Student: The target is an HMA domain-containing protein from Oryza.

Target sequence: MKQKIVIKACMPCDGCRSKALGVAAKADGVISMAITGDDKDRLEVVGVGVDVTCLVICLRKKVRYAEN

Starting nanobody: QVQLQESGGGLVQAGGSLTLSCAVSGLIDSIDGVGWFRQAPGKEREFVAAIILSDGAAYYTDSVKGRFTISRDNAKNTVFLQMNSLKPEDTAVYYCAAVRKSDIIVYFDEASYNYWGQGTQVTVSS

A model of the two together, with the target as the first chain:
């Protein structure tokens, strides 16, 4: 069954958002992804069998470094 | 720090409607969003809907999409779940929950939610 996952993450710049999309695109089971929200701080992912824990771990690494 | 109180549950016939309320008190400015979860007898608790307080964006599980609407009364710090076209499969204890502002939030995951209400029973008879 398809699942919709909405993750809020700090993505203050275009580079941070591009890195977040890249993380989602590499994850197994992802069908589509988009950056949403008024502040562009939400990553919406639609997929089947997506490992949300792994996705969050990878996002923390990429987002944290981009903020520096 | 944050307290949640559900109300509005009850018995209703299939096809009917109910409105659940979640009164939020305490450190409301520390909260990113409010969600509703439900637990049917013998089942795991499942995500129903969430509203993000900053911009009012709402998200729903597929089985309730088009039938349930989550909303907020800004003046009263109350979140509502309008439940229409109720089915017997909607019978459950409904919990409201709040998630603190943080760097990463997964809105569909109950583990993201820090504060929980006591639950209100909704029973849909055929």

All structures and outcomes here come from computational prediction, not from experiment.

Numbering each chain sequentially, how well does the nanobody bind after changing its isoleucine 105 to phenylalanine?

Tutor: Probably less well than before, so the starting design remains our baseline. Neither version of this CDR3 residue yields a reliable placement on the target, leaving no contacts to explain the drop.

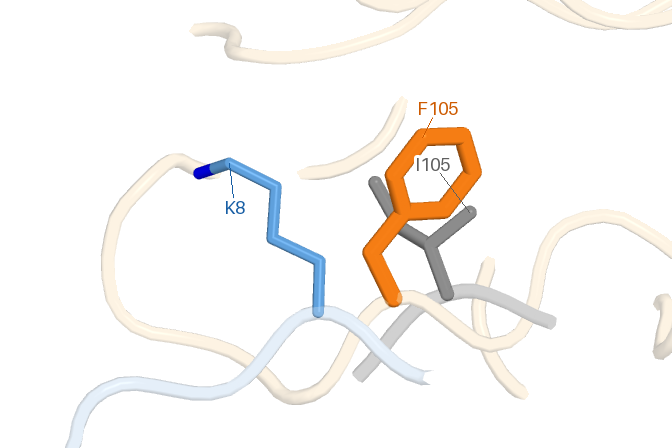
Isoleucine 105 to phenylalanine, with the old side chain in gray, the new one in orange and target Lys8 in blue. Here and below, any dashes link polar atoms that lie close in one sampled model; some don't hold up in repeat predictions, and the text doesn't count them.

Student: If isoleucine 104 to glutamate were the only difference, would binding remain the same?

Tutor: Yes, it is predicted to stay about the same, and we keep Ile104. This puts a charge in place of a hydrophobic CDR3 side chain, but with neither complex well defined, the tie says little about the position.

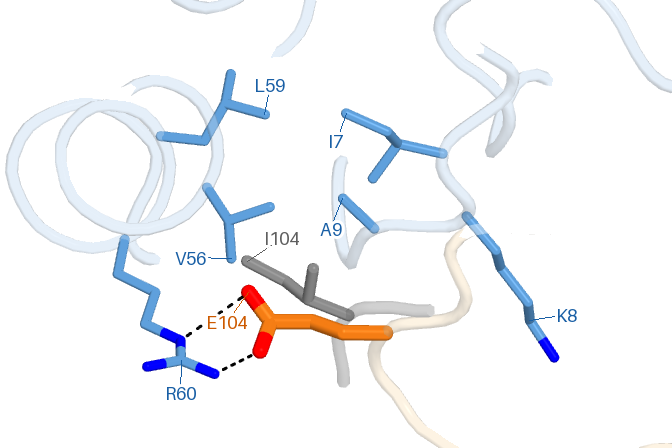
Isoleucine 104 to glutamate, with target Ala9, Val56, Leu59 and Arg60.

Student: How does predicted affinity change with isoleucine 52 to threonine, tyrosine 107 to tryptophan and phenylalanine 108 to isoleucine?

Tutor: It falls, and the baseline stands. CDR2 gains a small polar residue, while CDR3 has one ring enlarged and another removed. The binding arrangement is still uncertain, and no single substitution can be blamed.

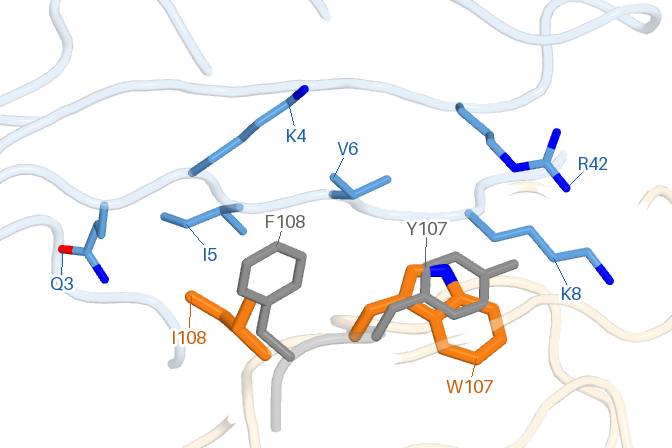
Tyrosine 107 to tryptophan and phenylalanine 108 to isoleucine, with target Lys4, Val6, Lys8 and Arg42.

Student: Is binding impaired by alanine 58 to threonine together with aspartate 109 to tyrosine?

Tutor: No, it is predicted to improve, and both enter the baseline. A well-defined complex now appears. In CDR3, Tyr109 rests against Val52 on a target helix, while Thr58 in CDR2 makes no consistent contact. An aromatic ring plausibly suits that hydrophobic valine better than a carboxylate does, though the two substitutions share the credit.

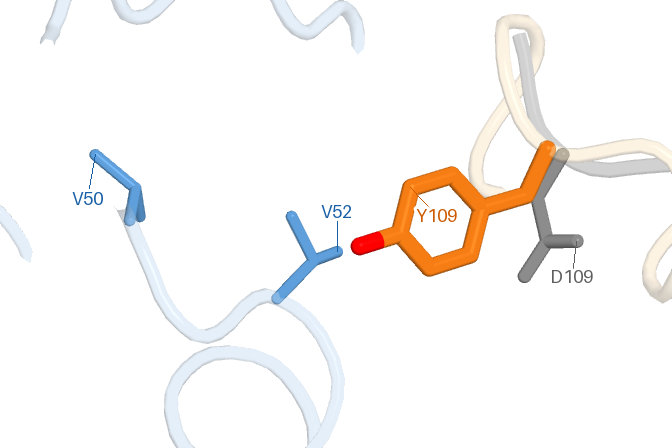
Aspartate 109 to tyrosine, with target Val50 and Val52.

Student: Where does a variant with isoleucine 52 to serine, isoleucine 105 to leucine and phenylalanine 108 to asparagine rank?

Tutor: Above the baseline in predicted binding, so all three carry forward. Phe108 lay against target Lys4 and Val6, whereas Asn108 hydrogen-bonds to their backbone and touches Ile5 and Val6. A small amide is well suited to the exposed backbone of a strand. Ser52 hydrogen-bonds to target Arg42, which Ile52 only leaned on, and Leu105 keeps the backbone pairing and side-chain contact with target Lys8. Elsewhere, binder Ser54 gains a hydrogen bond to that lysine, and binder Asp55 is no longer near the like charge of target Asp38. Any of these could contribute.

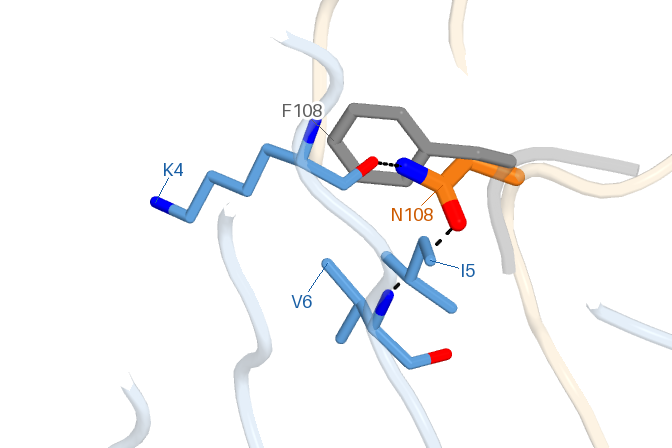
Phenylalanine 108 to asparagine, with target Lys4, Ile5 and Val6.

Student: Should I prioritize serine 54 to tryptophan with asparagine 108 to tyrosine?

Tutor: No, predicted binding falls sharply. In the baseline, Ser54 hydrogen-bonds to target Lys8 and Asn108 to the target's strand. With bulky rings at both positions, the nanobody has no dependable placement. Lost bonds or crowding at either site could be responsible.

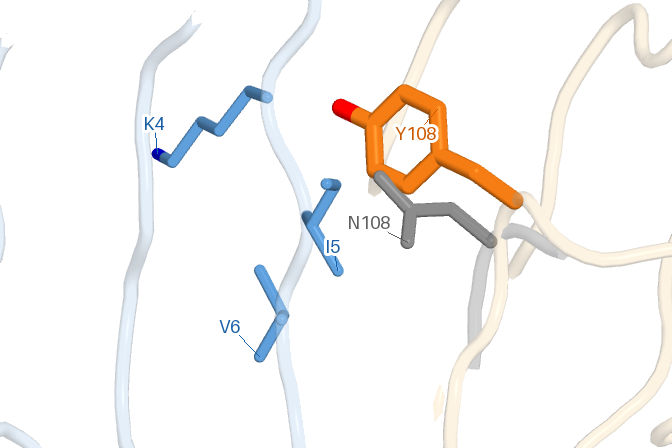
Asparagine 108 to tyrosine, with target Lys4, Ile5 and Val6.

Student: After aspartate 55 to valine, tyrosine 107 to histidine and tyrosine 109 to aspartate, how well does it bind?

Tutor: Probably far less well, so none is kept. Asp55 in CDR2 formed a salt bridge with target Arg42. Tyr107 paired its backbone with target Val6 and lay against Lys8 and Arg42, while Tyr109 touched target Val52 and hydrogen-bonded to Thr53. The complex becomes uncertain, as in every earlier design with Asp109, but three contact sites change at once.

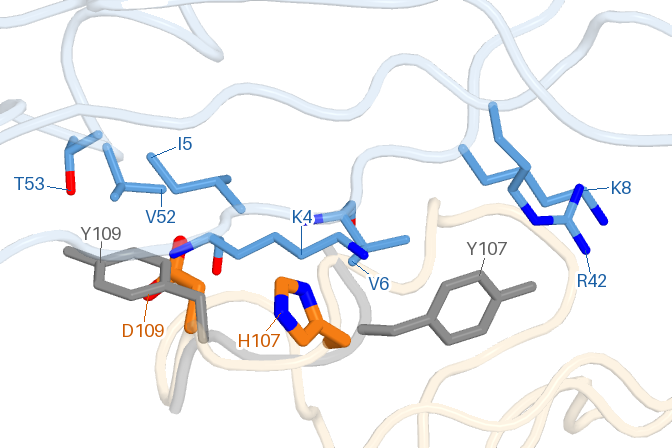
Tyrosine 107 to histidine and tyrosine 109 to aspartate, overlaid on the baseline pose with target Val6, Lys8, Arg42, Val52 and Thr53.

Student: Would binding stay the same with aspartate 32 to asparagine, serine 54 to alanine and valine 106 to isoleucine?

Tutor: No, it is expected to decrease greatly, and the baseline stays. The variant removes the CDR1 charge and the CDR2 hydroxyl that both engaged target Lys8. It also enlarges Val106 in CDR3, which sat against target Val52. No trustworthy arrangement remains, so I cannot separate lost polar contacts from a poor fit.

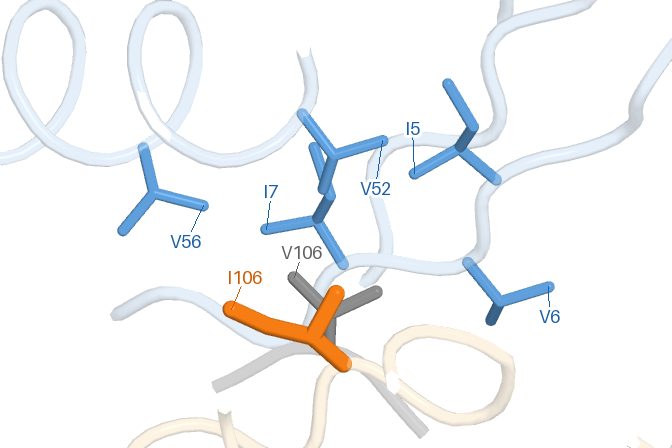
Valine 106 to isoleucine, overlaid on the baseline pose with target Ile5, Ile7, Val52 and Val56.

Student: What does glycine 33 to leucine do to predicted affinity?

Tutor: It rises, and Leu33 joins the baseline. Neither residue at this CDR1 position consistently touches the target, so the effect seems indirect, perhaps through steadier loops. Binder Asp55 gains a salt bridge to target Lys8, Thr58 a backbone hydrogen bond to target Arg42, and Ile104 a contact with target Val56. Meanwhile, Asp32 lets go of target Lys8, and Ser52 loses its bond to target Arg42.

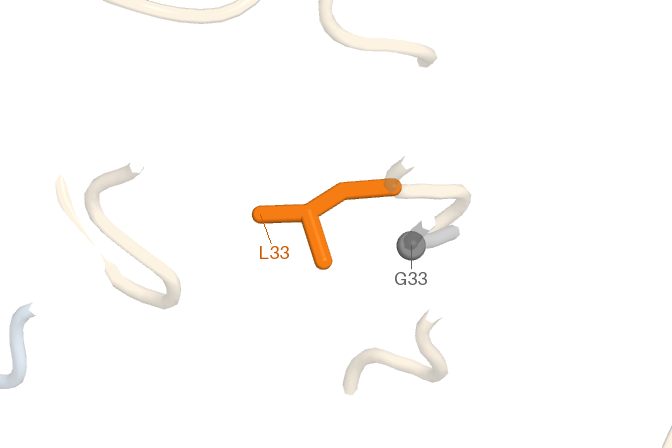
Glycine 33 to leucine, with no target residue close enough to draw.

Student: Does tyrosine 59 to leucine impair binding?

Tutor: Yes, severely in the prediction, so Tyr59 stays. Both side chains reach from CDR2 to target Val6, and the contacts do not explain the loss. The broad aromatic ring may provide a fit that leucine cannot.

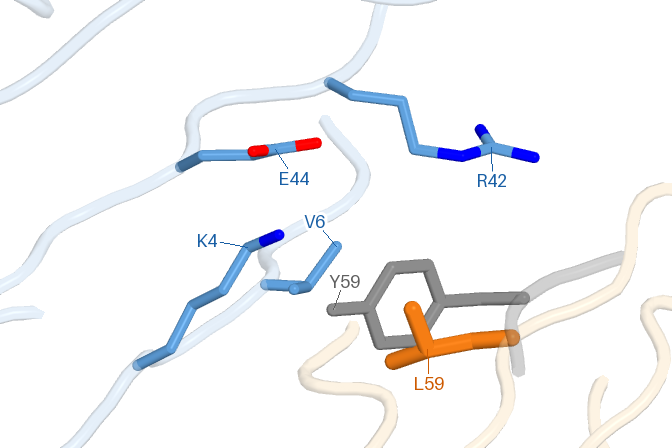
Tyrosine 59 to leucine, with target Lys4, Val6, Arg42 and Glu44.

Student: How should I rank leucine 105 to aspartate combined with tyrosine 107 to methionine?

Tutor: Below the baseline in modelled binding, so neither is adopted. Both backbone pairings survive, and Met107 touches target Val6, Lys8 and Arg42 as tyrosine did. Asp105 loses leucine's side-chain contact with target Lys8 and forms no salt bridge in return, although binder Asp32 regains one. Lysine has a long hydrocarbon stem, which may favor a nonpolar neighbor here, but losing the ring at 107 could also matter.

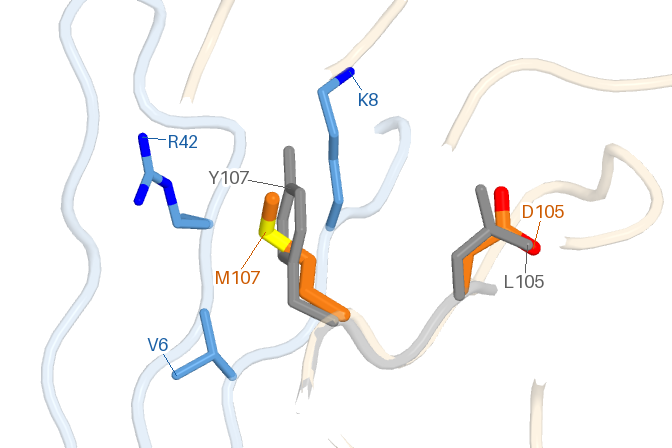
Leucine 105 to aspartate and tyrosine 107 to methionine, with target Val6, Lys8 and Arg42.

Student: Is asparagine 108 to glycine worth prioritizing?

Tutor: No, predicted binding drops steeply. Glycine lacks the amide that bonded to the backbone of target Lys4 and Val6, and the nanobody no longer settles in a clear position. This single substitution suggests that the side chain matters, though glycine may also loosen the loop.

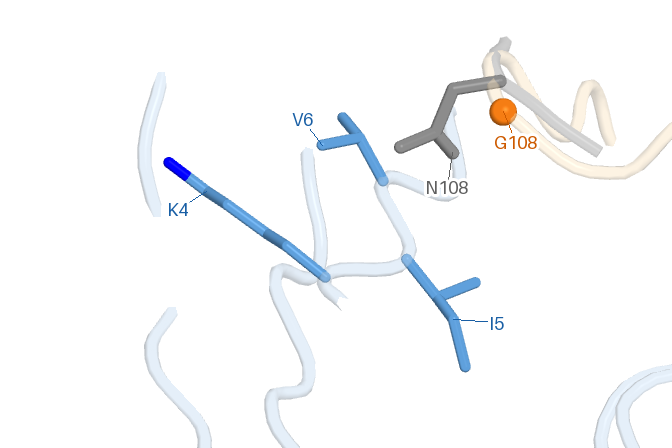
Asparagine 108 to glycine, with target Lys4, Ile5 and Val6.

Student: How well does the nanobody bind after tyrosine 59 to arginine?

Tutor: Probably much less well, and we keep tyrosine. Its ring lay against target Val6, while the arginine variant cannot be placed reliably. Positive charge near target Lys4 and Arg42 may hurt, but neutral leucine also fares badly, so loss of the ring is the simpler inference.

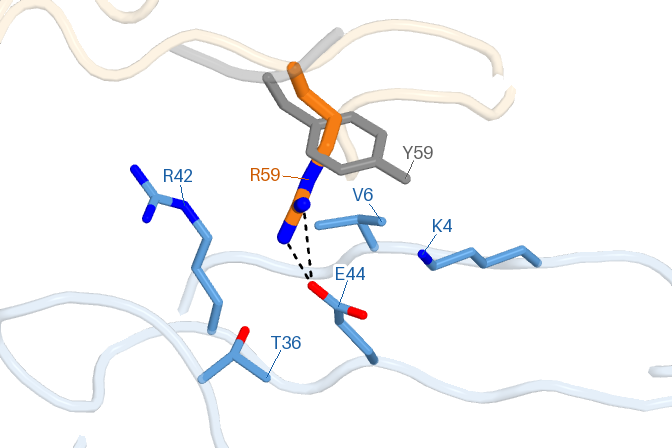
Tyrosine 59 to arginine, with target Lys4, Val6, Arg42 and Glu44.

Student: If leucine 105 to phenylalanine were the only difference, would binding hold?

Tutor: No, it is predicted to decrease, so Leu105 remains. Phe105 preserves the backbone bond and side-chain contact with target Lys8, but neighboring Ile104 loses touch with target Val56. The larger ring may shift the loop, and phenylalanine is unfavorable here in the starting design too.

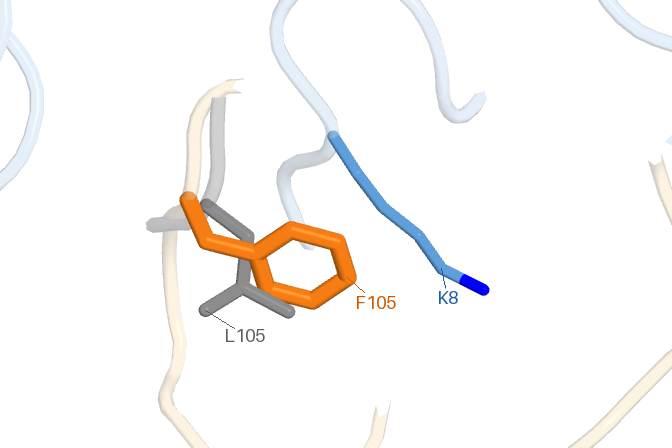
Leucine 105 to phenylalanine, with target Lys8.

Student: What happens to predicted affinity with aspartate 103 to tyrosine plus leucine 105 to phenylalanine?

Tutor: It falls a long way, and the baseline is unchanged. Asp103 in CDR3 formed salt bridges with target Arg60 and Arg64. Tyr103 instead lies against and hydrogen-bonds to both, and pairs its backbone with target Cys10. Phe105 keeps its contacts, and Ile104 again loses target Val56. The drop exceeds that from Phe105 alone, which implicates Tyr103 despite its added contacts. A small acidic residue may suit this basic patch better.

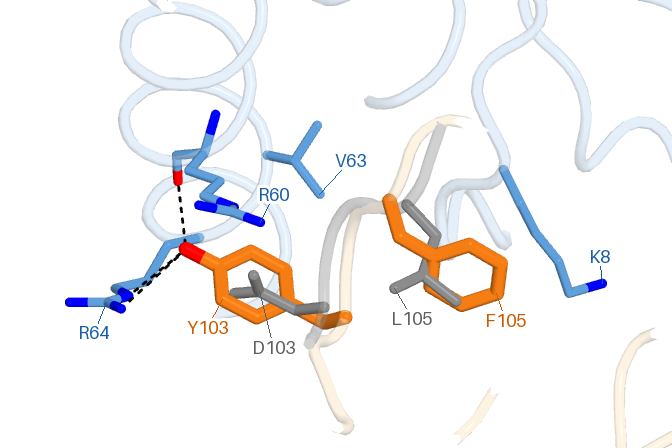
Aspartate 103 to tyrosine and leucine 105 to phenylalanine, with target Lys8, Arg60, Val63 and Arg64.

Student: Is binding impaired by valine 99 to glutamate?

Tutor: Not at all; predicted binding is enhanced, and Glu99 enters the baseline. Neither residue at this CDR3 position makes a lasting target contact. Binder Asp32 recovers its salt bridge with target Lys8, and Tyr107 gains contact with target Ile7, suggesting an indirect adjustment of the loops. Asp103 loses its bridge to target Arg64, so that pair appears dispensable.

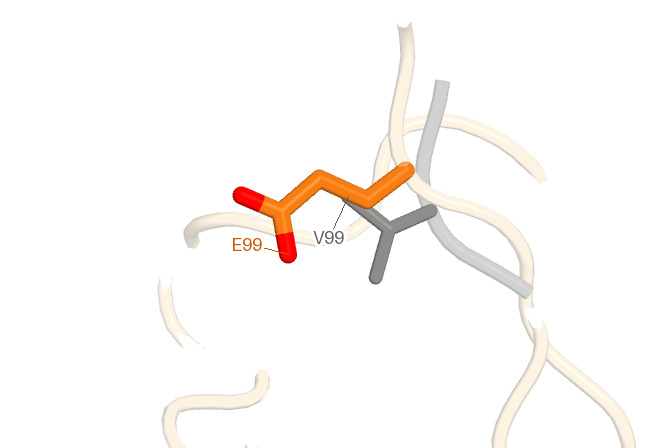
Valine 99 to glutamate, with no target residue close enough to draw.

Student: Where does asparagine 108 to isoleucine rank?

Tutor: Far below the baseline in predicted binding, so Asn108 stays. Isoleucine is similar in size, but its side chain cannot hydrogen-bond to the backbone of target Lys4 and Val6, and the complex becomes ill defined. Together with the glycine variant, this points to the amide itself.

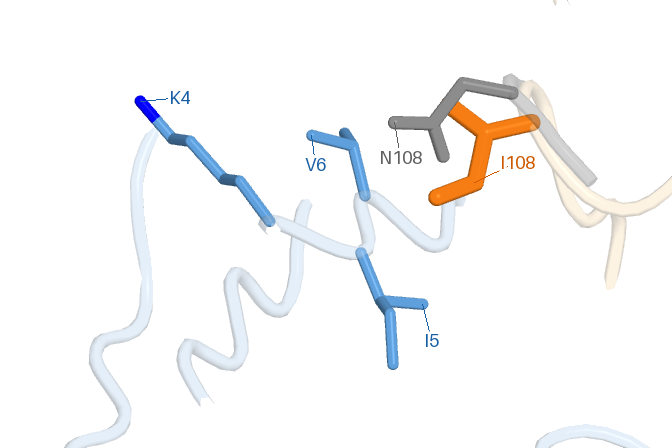
Asparagine 108 to isoleucine, with target Lys4, Ile5 and Val6.

Student: Should I prioritize valine 106 to aspartate?

Tutor: No, binding is expected to fall sharply. Val106 only grazes target Ile5, Val6, Ile7, Val52 and Val56, but all are hydrophobic. Burying a carboxylate among them is probably costly, which would explain why this variant finds no convincing placement.

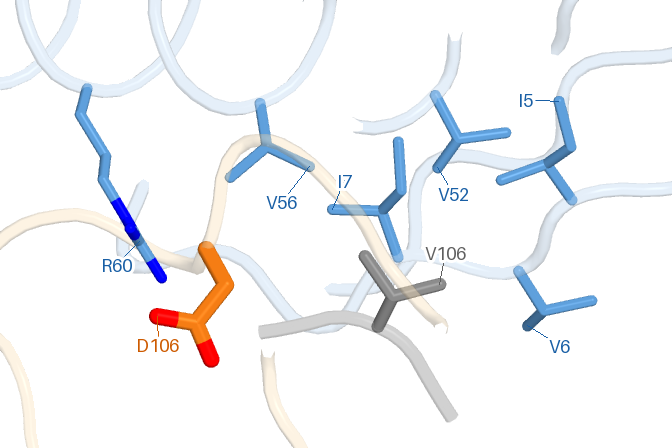
Valine 106 to aspartate, overlaid on the baseline pose with target Ile5, Val6, Ile7, Val52 and Val56.

Student: Which design comes out best overall?

Tutor: The baseline carrying Leu33, Ser52, Thr58, Glu99, Leu105, Asn108 and Tyr109. It is predicted to bind far better than the start, through a confidently modelled interface.

Its sequence is: QVQLQESGGGLVQAGGSLTLSCAVSGLIDSIDLVGWFRQAPGKEREFVAAISLSDGATYYTDSVKGRFTISRDNAKNTVFLQMNSLKPEDTAVYYCAAERKSDILVYNYEASYNYWGQGTQVTVSS

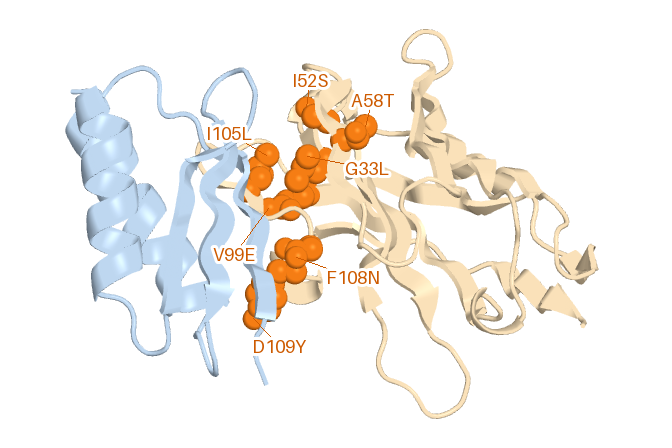
The final complex, with the target in pale blue, the binder in pale orange and side chains that differ from the start as orange spheres.

Student: What does this target want from a binder?

Tutor: The predictions favor a CDR3 that runs along the target's strand. Binder Asp103, Leu105 and Tyr107 pair backbone to backbone with target Cys10, Lys8 and Val6, and the amide of Asn108 extends that bonding to the backbone of target Lys4 and Val6.

Toward the target's helical surface, they favor hydrophobic side chains: Ile104 against target Val56, Leu59 and Val63, a small nonpolar residue at 106, and Tyr109 against target Val52. Tyrosines at binder positions 59 and 107 cover target Val6. Target Lys8 takes a leucine alongside it at 105, and acidic partners at 32 and 55. Binder Leu33 and Glu99 appear to help indirectly.

The predictions argue against replacing the binder's Asn108 or Tyr59, putting aspartate at 106, or putting phenylalanine at 105. With less certainty, because they come from combined substitutions, they also disfavor tyrosine at 103 and aspartate at 105 or 109.